The target was the thioesterase of Pacificispira spongiicola, possibly a single domain of it: MLPNDGDLSLPLSLACPIEWTDYNGHMNVAYYARAFDIASAAFLSSTESPAAPLTLLRSRIDYRREVLEGAELRFDIRILPSAPDSGPHLAIFMMARPENGAESYLAAVEQREFRRP

The starting nanobody, numbered sequentially along its chain, was: QVQLQESGGGLVQPGGSLRLSCAASGSIFSGDIVGWYRQAPGKQREPVAISENEGTTNYAEPVKGRFTISRDNAQNKVYLQMNSLKPEDTAVYYCWLYDDRSGELSWGQGTQVTVSS

In silico complex, binder last:
């Protein structure tokens, strides 16, 4: 799954801190999931009614490229079709821009599904 | 499920300061992601600040350098220190919590902040 121009840009920018990296300076796979949690929560807090909590039902991450310390992470969101009674179904595109200013690239893609109570 | 309640809002003049508090009914764990969003009348909700206990805080551009998120997990509290307040900061402020163990995203009830002469 690839990002496209119709995707929603999240007004959120994360830097990949040293604490998220392994010995080689590459972002640990667990922190890809963590960054998706942050992006998802920020997006849903800005788009969902606070009537009841949402619970993560399923997550699938496609890891594309390594992320180095200091890279800027930005997220594009696609709202996927879902059943009328289910929670949101999202595709989240992690776009990384290297600290040296090189062109942004697709680092990973997550699809996640929520349920309502 | 954690219940959240904001307090500390009010009327303040431009240039003033306020400290918002968010009380959680249960424990806040080190792995939880916490944040604030705001909604002004007639506007979309927008993220304000995010605290990730393992290394990062993130701020929306309009509040960078003026607002500080903090958390006290032992007291089950999240704070937002707001300095150099502007009329554009007038909004209802909501705290939120994402429990990374359960995948639950919860929101508070909101506290009104009004910045005017």
């Amino acid at each position: 799954m690839l990002p496209n121009d119709g995707d929603l840009s999240l007004p959120l920018s994360l830097a990949c801190p040293i604490e998220w990296t392994d010995y080689n300076g590459h972002m640990n796979v667990a922190y890809y999931a963590r960054a998706f949690d942050i992006a998802s929560a920020a997006f849903l807090s800005s788009t969902e009614s606070p009537a009841a909590p949402l619970t993560l039902l399923r997550s699938r991450i496609d890891y594309r490229r390594e992320v180095l310390e200091g890279a800027e992470l930005r997220f594009d969101i696609r709202i996927l079709p879902s059943a009328p009674d289910s929670g949101p179904h999202l595709a989240i595109f992690m776009m990384a821009r290297p600290e040296n200013g090189a062109e942004s690239y697709l680092a990973a893609v997550e699809q996640r599904e929520f349920r309502r109570p | 499920q954690v219940q959240l309640q904001e307090s500390g809002g009010g009327l303040v003049q431009p240039g003033g300061s306020l400290r918002l508090s968010c009380a959680a009914s249960g424990s806040i764990f080190s792995g939880d992601i916490v944040g604030w969003y705001r909604q002004a009348p007639g506007k979309q909700r927008e993220p304000v600040a995010i605290s990730e206990n393992e290394g990062t805080t993130n701020y929306a551009e309009p509040v960078k350098g003026r607002f500080t998120i903090s958390r006290d997990n032992a007291q089950n509290k999240v704070y937002l220190q707001m300095n150099s307040l502007k009329p554009e900061d007038t909004a209802v402020y909501y705290c939120w919590l994402y429990d990374d163990r359960s995948g639950e995203l919860s929101w508070g009830q909101g506290t009104q902040v009004t910045v005017s002469s």

All structures and binding outcomes described here were predicted by computation, and none was measured.

The first variant carried the binder swaps Gly31→Ser in CDR1 and Leu105→Glu in CDR3, and in the model it appeared to impair binding severely. Gly31 had made a backbone hydrogen bond to target Arg34, while Leu105 had rested against target Ala41 and Leu44 and paired its backbone with target Leu54. No reliable pose emerged. A charge in that nonpolar patch may have been costly, but neither swap was tested alone.

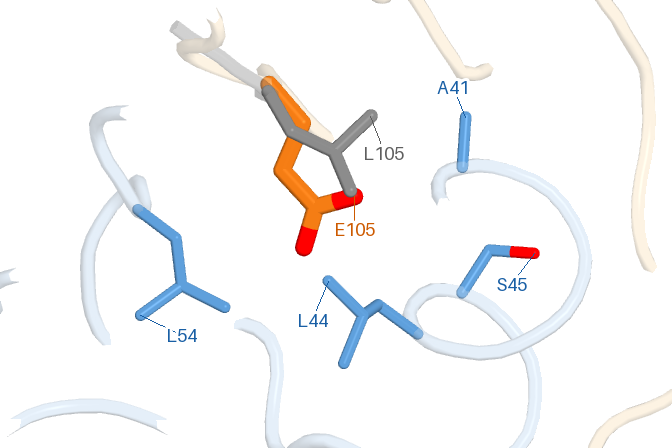
Leu105→Glu, overlaid on the earlier pose, with the old side chain gray, the new one orange, and target Ala41, Leu44, Ser45 and Leu54 blue. Dashes in these pictures mark polar contacts in a single prediction; a bond that most other predictions lack is treated as absent in the text.

There was reason to expect that Asp32→Val in CDR1 with Glu52→Phe in CDR2 made binding much weaker. Asp32 had only grazed target Arg34, whereas Glu52 had formed a salt bridge with it and touched target Ile38. Two acids near the arginine thus became hydrophobic, and the binder could not be placed with confidence.

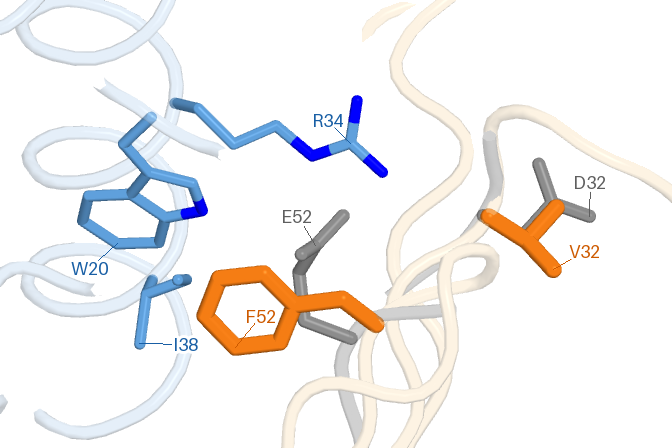
Glu52→Phe and Asp32→Val near target Trp20, Arg34 and Ile38.

The CDR3 variant with Asp100→His and Gly103→Ile was predicted to bind less tightly than the baseline, the best design so far. The salt bridge from Asp100 to target Arg34 gave way to a marginal histidine contact. Ile103 kept the backbone hydrogen bond to target Leu56 and added packing there, which apparently did not offset the losses elsewhere.

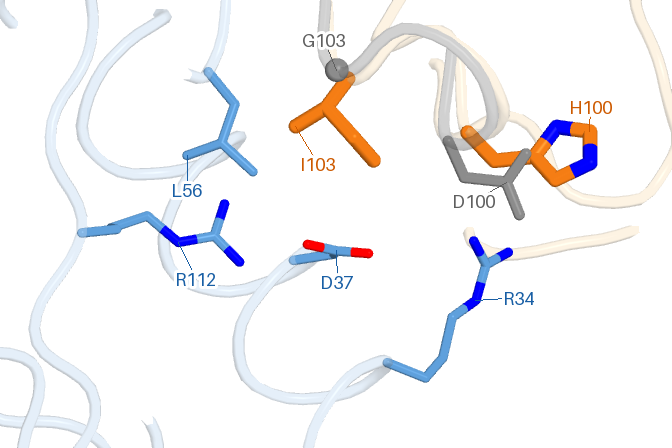
Gly103→Ile and Asp100→His with target Arg34, Asp37, Leu56 and Arg112.

The prediction for Glu54→Asp with Thr56→Val, both in CDR2, was stronger binding, and this variant became the baseline. Glu54 had brushed target Trp20 and Tyr31, and Thr56 target Pro17, but neither replacement made a steady contact. Any benefit was probably indirect: binder Ile50 moved from target Ile38 to Ala42, and binder Trp107 gained a hydrogen bond to the backbone of target Ser45, although packing against target Pro11 and Leu14 was lost.

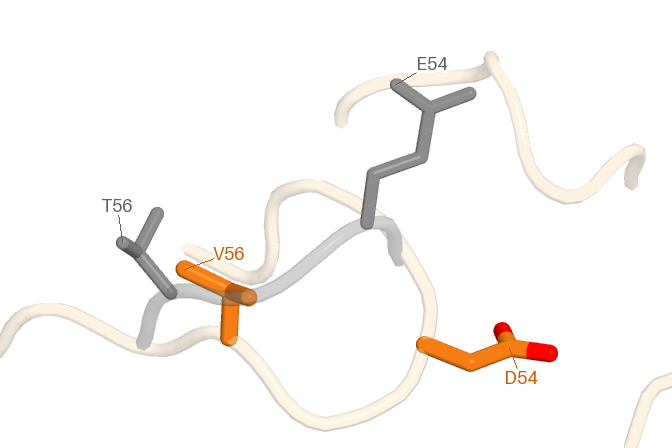
Glu54→Asp and Thr56→Val, with the old binder overlaid on the new pose and no target residue near enough to draw.

Modeled on this new baseline, the CDR3 swaps Asp100→Arg and Leu105→Gln appeared to impair binding greatly. They removed the acid paired with target Arg34 and the nonpolar side chain lying against target Leu44. Without a dependable pose, the contacts could not show whether one swap or the combination was responsible.

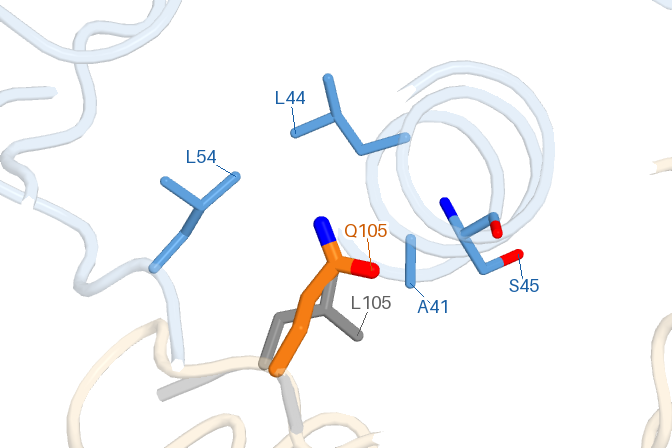
Leu105→Gln, overlaid on the earlier pose, with target Ala41, Leu44, Ser45 and Leu54.

Ile33→Arg in CDR1 together with Leu105→Ile in CDR3 was expected to make binding far weaker. Ile33 had sat against target Arg34, Asp37 and Ile38, and Leu105 against target Leu44. The variant had no trustworthy pose. Arginine plausibly fitted poorly where a compact hydrophobic group had been, while isoleucine branches closer to the backbone than leucine and need not pack like it.

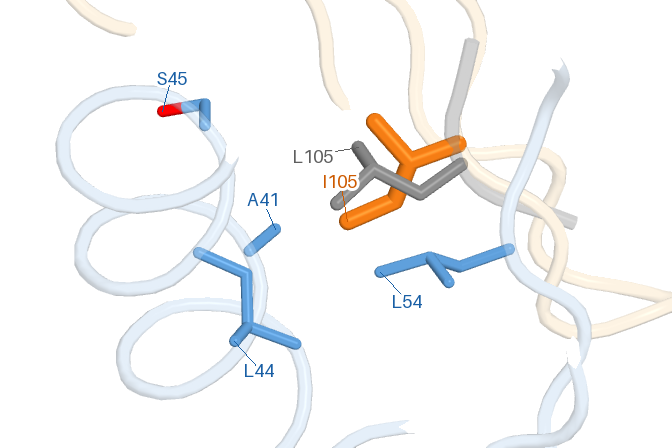
Leu105→Ile, overlaid on the earlier pose, beside target Ala41, Leu44, Ser45 and Leu54.

The complex with the CDR3 variant Trp96→Leu and Glu104→Leu was computed to be much less tight than the baseline. Trp96 had covered Ala41, Ala42 and Ser45 on a target helix and hydrogen-bonded to the serine, while Glu104 had touched target Pro53. No convincing arrangement was found. Small helical residues leave room for a broad ring, and leucine offers neither tryptophan's area nor its hydrogen-bond donor, which may have contributed.

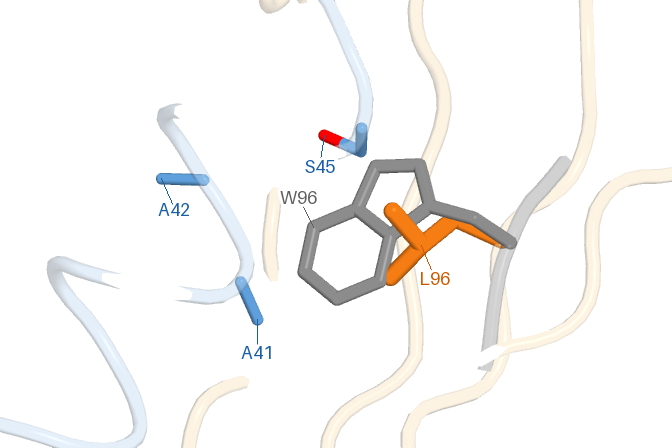
Trp96→Leu, overlaid on the earlier pose, facing target Ala41, Ala42 and Ser45.

The forecast for Ile33→Thr in CDR1 with Ile50→Tyr in CDR2 was a large loss of binding. Ile33 had met target Arg34, Asp37 and Ile38, and Ile50 target Ala42. The new contacts could not be assigned reliably, but a smaller, more polar residue at one site and a bulkier one at the other may have spoiled the fit along the helix.

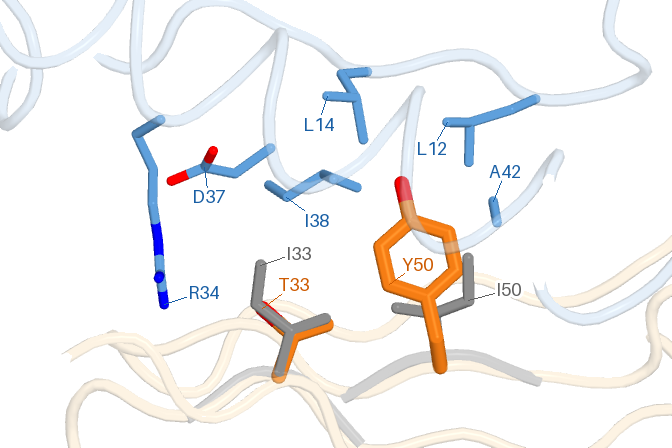
Ile50→Tyr and Ile33→Thr, overlaid on the earlier pose, with target Leu12, Leu14, Arg34, Asp37, Ile38 and Ala42.

What was modeled next was Gly31→Glu in CDR1 with Tyr98→Met in CDR3, and it appeared to impair binding sharply. Gly31 had bonded through its backbone to target Arg34, and Tyr98 had lain across target Asp37 and Ala41. The model settled on no credible pose, perhaps for want of glycine's backbone freedom or tyrosine's flat ring.

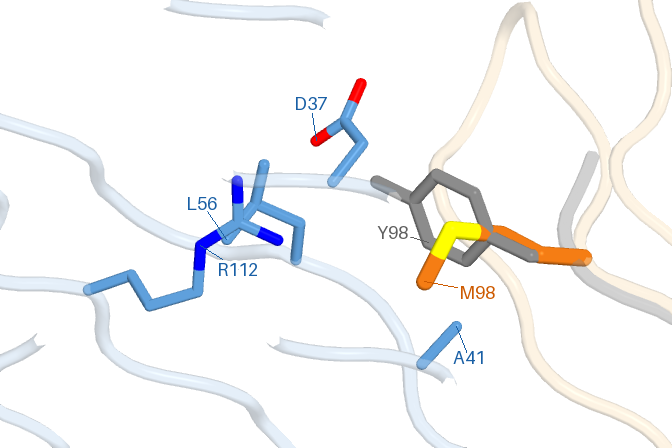
Tyr98→Met with target Asp37, Ala41, Leu56 and Arg112.

There were grounds to expect that Tyr98→Arg and Ser106→Tyr, both in CDR3, made binding much weaker. The ring against target Asp37 and Ala41 was removed, and a serine that had scarcely reached target Pro53 became bulky. Arginine could in principle pair with target Asp37, but no reliable pose supported that idea.

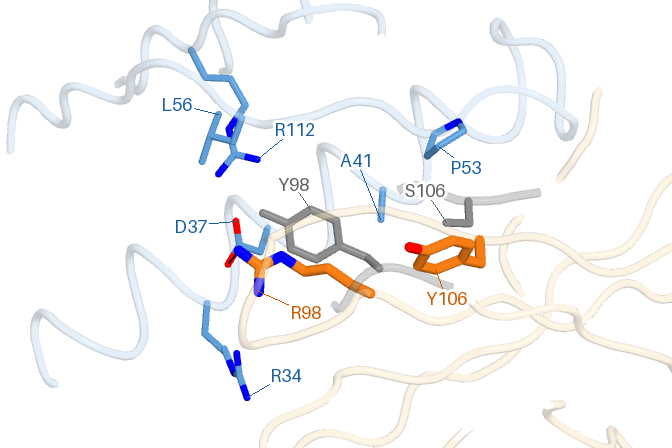
Tyr98→Arg and Ser106→Tyr near target Arg34, Asp37, Ala41 and Pro53.

The variant with Asn53→Gln in CDR2 and Leu105→Tyr in CDR3 was predicted to bind far less tightly than the baseline. Gln53 lost the hydrogen bond to target Arg34. Tyr105 touched target Ala41, giving up the packing on target Leu44 and the backbone pairing with target Leu54. The binder shifted and gained contacts with target Pro11 and Leu12, but its Ile33 left target Arg34 and Asp37, apparently an unfavorable exchange.

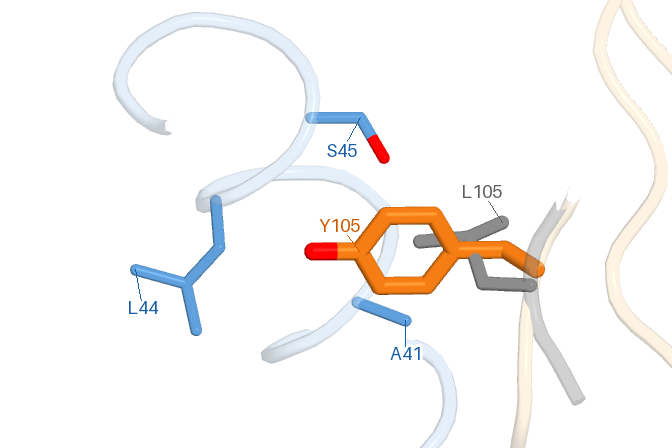
Leu105→Tyr, with the old binder overlaid on the new pose, beside target Ala41, Leu44 and Ser45.

The expectation for Ile33→Tyr in CDR1 with Tyr98→Ala in CDR3 was greatly weakened binding. Both original residues had leaned on the helix around target Asp37, and the variant could not be positioned with any certainty. A ring added at binder position 33 seemingly did not stand in for the one removed at 98.

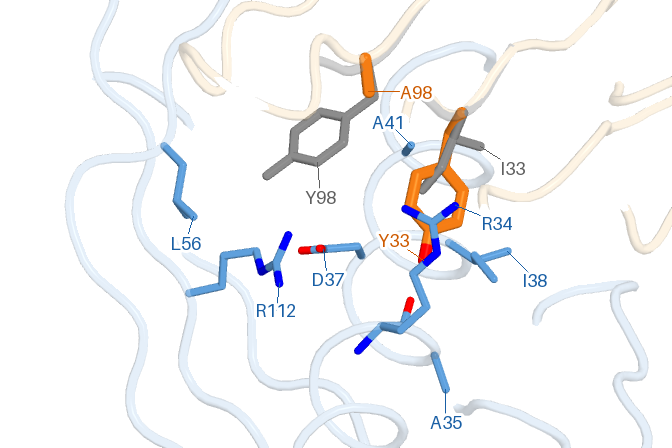
Ile33→Tyr and Tyr98→Ala, overlaid on the earlier pose, with target Arg34, Asp37, Ile38 and Ala41.

When Ser30→Thr in CDR1 and Gly103→Asp in CDR3 were modeled, they appeared to impair binding. Thr30 lost a faint contact with target Arg34. Asp103 retained the backbone bond to target Leu56 and packed against it, but both Asp103 and binder Asp100 now lay close to target Asp37. Repulsion among these acids was a likely cost.

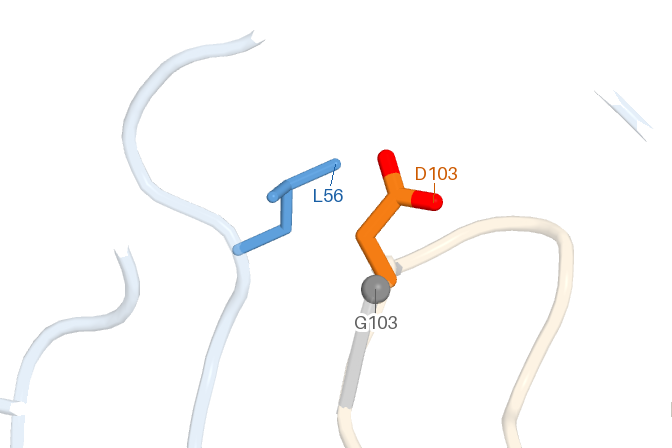
Gly103→Asp beside target Leu56.

The CDR3 swaps Tyr98→Leu and Gly103→Pro were expected to make binding far weaker. No dependable pose was obtained, though chemistry suggested two causes. Leucine lacks the aromatic face that had met target Asp37 and Ala41, and proline constrains the backbone and has no amide hydrogen, which could have disrupted the pairing with target Leu56.

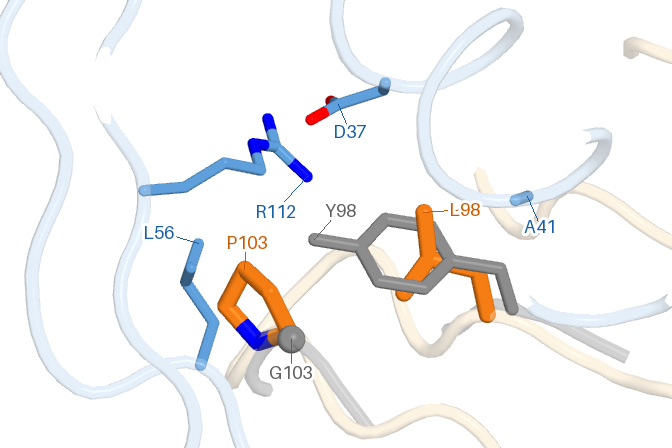
Tyr98→Leu and Gly103→Pro with target Asp37, Ala41, Leu56 and Arg112.

With Ile33→Arg in CDR1 and Asn58→Met in CDR2, the complex was computed to be much less tight than the baseline. The binder took a different pose, with Arg33 against target Ala41 instead of Arg34, Asp37 and Ile38. Asn58 had touched target Leu12 and bonded to the backbone of target Ser13; Met58 lost that bond while spreading over target Leu12, Ser13, Leu14 and Ile38. This wider packing did not rescue the variant.

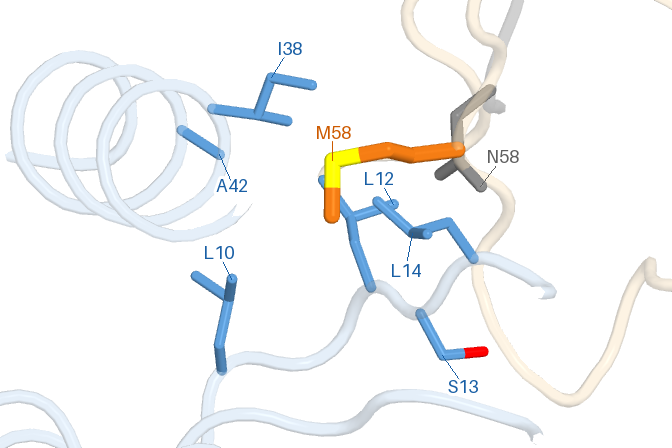
Asn58→Met among target Leu12, Ser13, Leu14 and Ile38.

The prediction for Tyr98→Phe with Asp100→Arg, both in CDR3, was essentially unchanged binding, and the baseline was kept. Phe98 stayed against target Asp37 but lost target Ala41. Arg100 lay against the like-charged target Arg34, yet formed a salt bridge with target Asp37. Keeping a ring and exchanging one ionic partner for another may explain the tolerance.

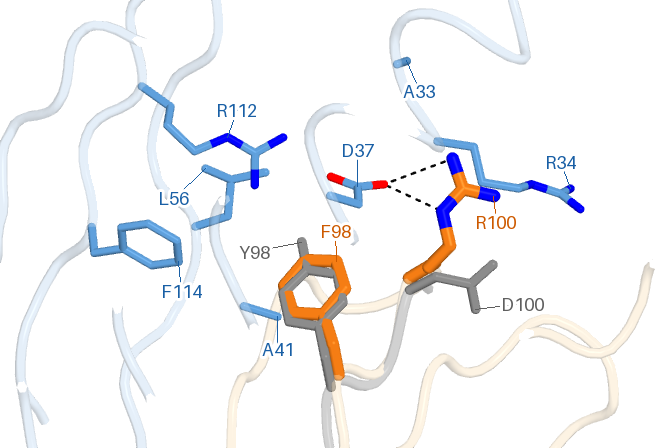
Tyr98→Phe and Asp100→Arg with target Arg34, Asp37, Ala41 and Leu56.

Modeled together, Ile33→Leu in CDR1 and Ser106→Lys in CDR3 appeared to impair binding severely. Leu33 still met target Arg34, Asp37 and Ile38, and Lys106, like the serine, only grazed target Pro53. Elsewhere, binder Trp96 lost its hydrogen bond to target Ser45 amid mixed changes in packing. The contacts did not account for so large a decline.

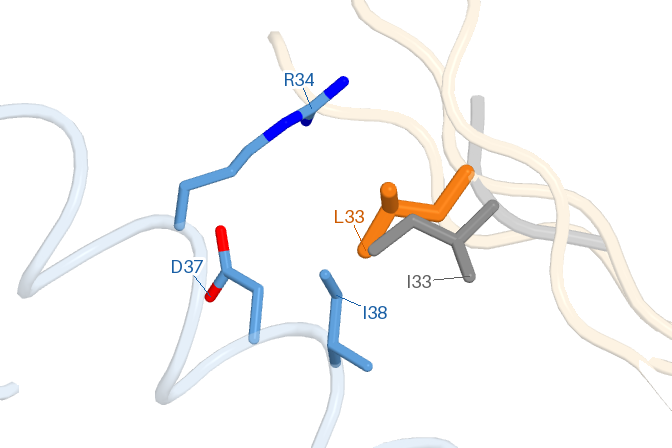
Ile33→Leu against target Arg34, Asp37 and Ile38.

There was reason to expect that Glu52→Ser in CDR2 with Tyr98→Asn in CDR3 made binding much weaker. Ser52 hardly reached target Ile38, where the glutamate had packed, and Asn98 kept target Ala41 but lost Asp37. Binder Gly103 also lost its backbone bond to target Leu56. A new salt bridge between binder Asp54 and target Arg34 apparently could not compensate.

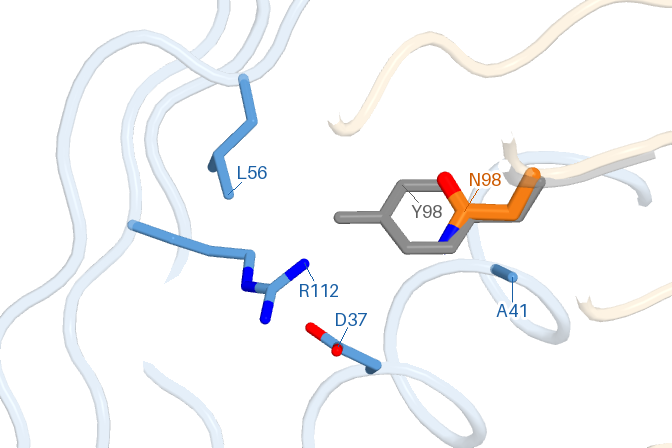
Tyr98→Asn with target Asp37, Ala41, Leu56 and Arg112.

The variant with Glu52→Asn in CDR2 and Leu105→Gln in CDR3 was predicted to bind more tightly than the baseline, and replaced it. In a shifted pose, Asn52 left target Ile38 to lie against target Ser13 and Leu14, hydrogen-bonding to both the backbone and side chain of the serine. Gln105 exchanged target Leu44 and Leu54 for packing on target Ala41 and a hydrogen bond to target Ser45. Binder Gly31 and Ile33 released target Arg34, while framework Tyr37 and Arg45 gained bonds to the target backbone at Ala42 and Ser45. Since Gln105 had fared badly alongside Arg100, its value probably depended on its partner swap and the pose.

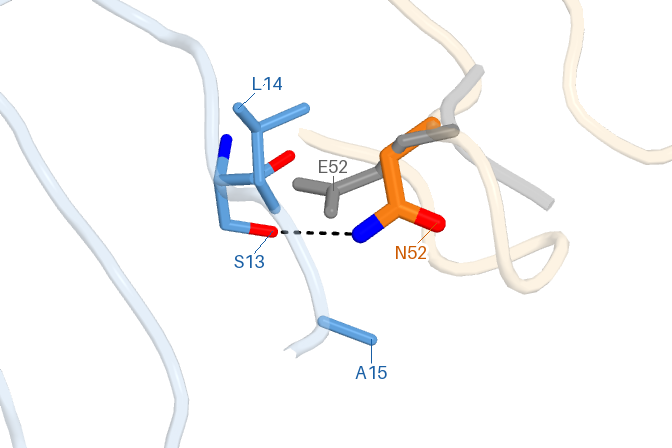
Glu52→Asn, with the old binder overlaid on the new pose, beside target Ser13, Leu14 and Ala15.

The best design overall carried Glu52→Asn, Glu54→Asp, Thr56→Val and Leu105→Gln. Its interface was modeled with confidence, and it was predicted to bind far better than the starting nanobody.

Its sequence was: QVQLQESGGGLVQPGGSLRLSCAASGSIFSGDIVGWYRQAPGKQREPVAISNNDGVTNYAEPVKGRFTISRDNAQNKVYLQMNSLKPEDTAVYYCWLYDDRSGEQSWGQGTQVTVSS

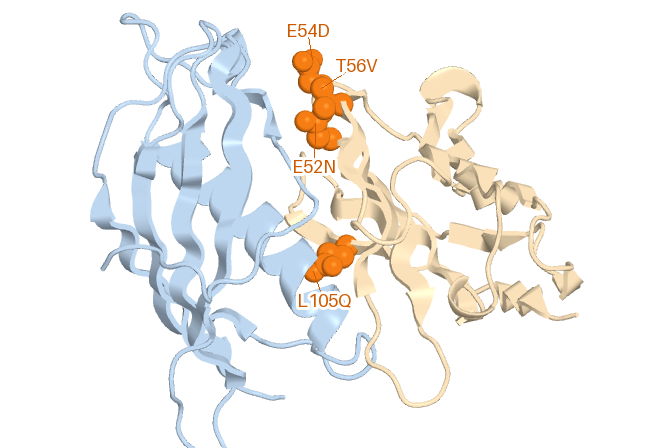
The whole final complex, with the target pale blue, the binder pale orange and the side chains that differ from the start as orange spheres.

Taken together, the predictions favored a binder that covered the target's helical surface with nonpolar side chains and met the neighboring stretch from Pro11 to Ala15 with hydrogen bonds and packing. On the helix, they favored tryptophan at binder position 96 over target Ala41 and Ala42, and an aromatic ring at 98 against target Asp37. Binder Ile33 bridged target Leu14 and Ile38, Ile50 covered target Leu12, and framework Tyr37, Arg45 and Trp107 gathered around target Ser45. Binder position 100 seemed to suit a charged residue with a partner, either aspartate for target Arg34 or, alongside Phe98, arginine for target Asp37.

The favored polar contacts came largely from neutral amides: binder Asn52 and Asn58 to target Ser13, Asn53 to the backbone of target Ala15, and Gln105 to target Ser45. Asp54 and Val56 were favored as a pair, though for no clear direct reason.

The predictions disfavored every variant that replaced binder Ile33, Ile50 or Trp96, removed the ring at 98, or gave Gly31 or Gly103 a side chain, including one that crowded acids near target Asp37. Replacing binder Leu105 was favored only as glutamine together with Asn52. Because all swaps came in pairs, these preferences remained inferences about combinations, best supported where a pattern recurred, as at positions 33 and 98.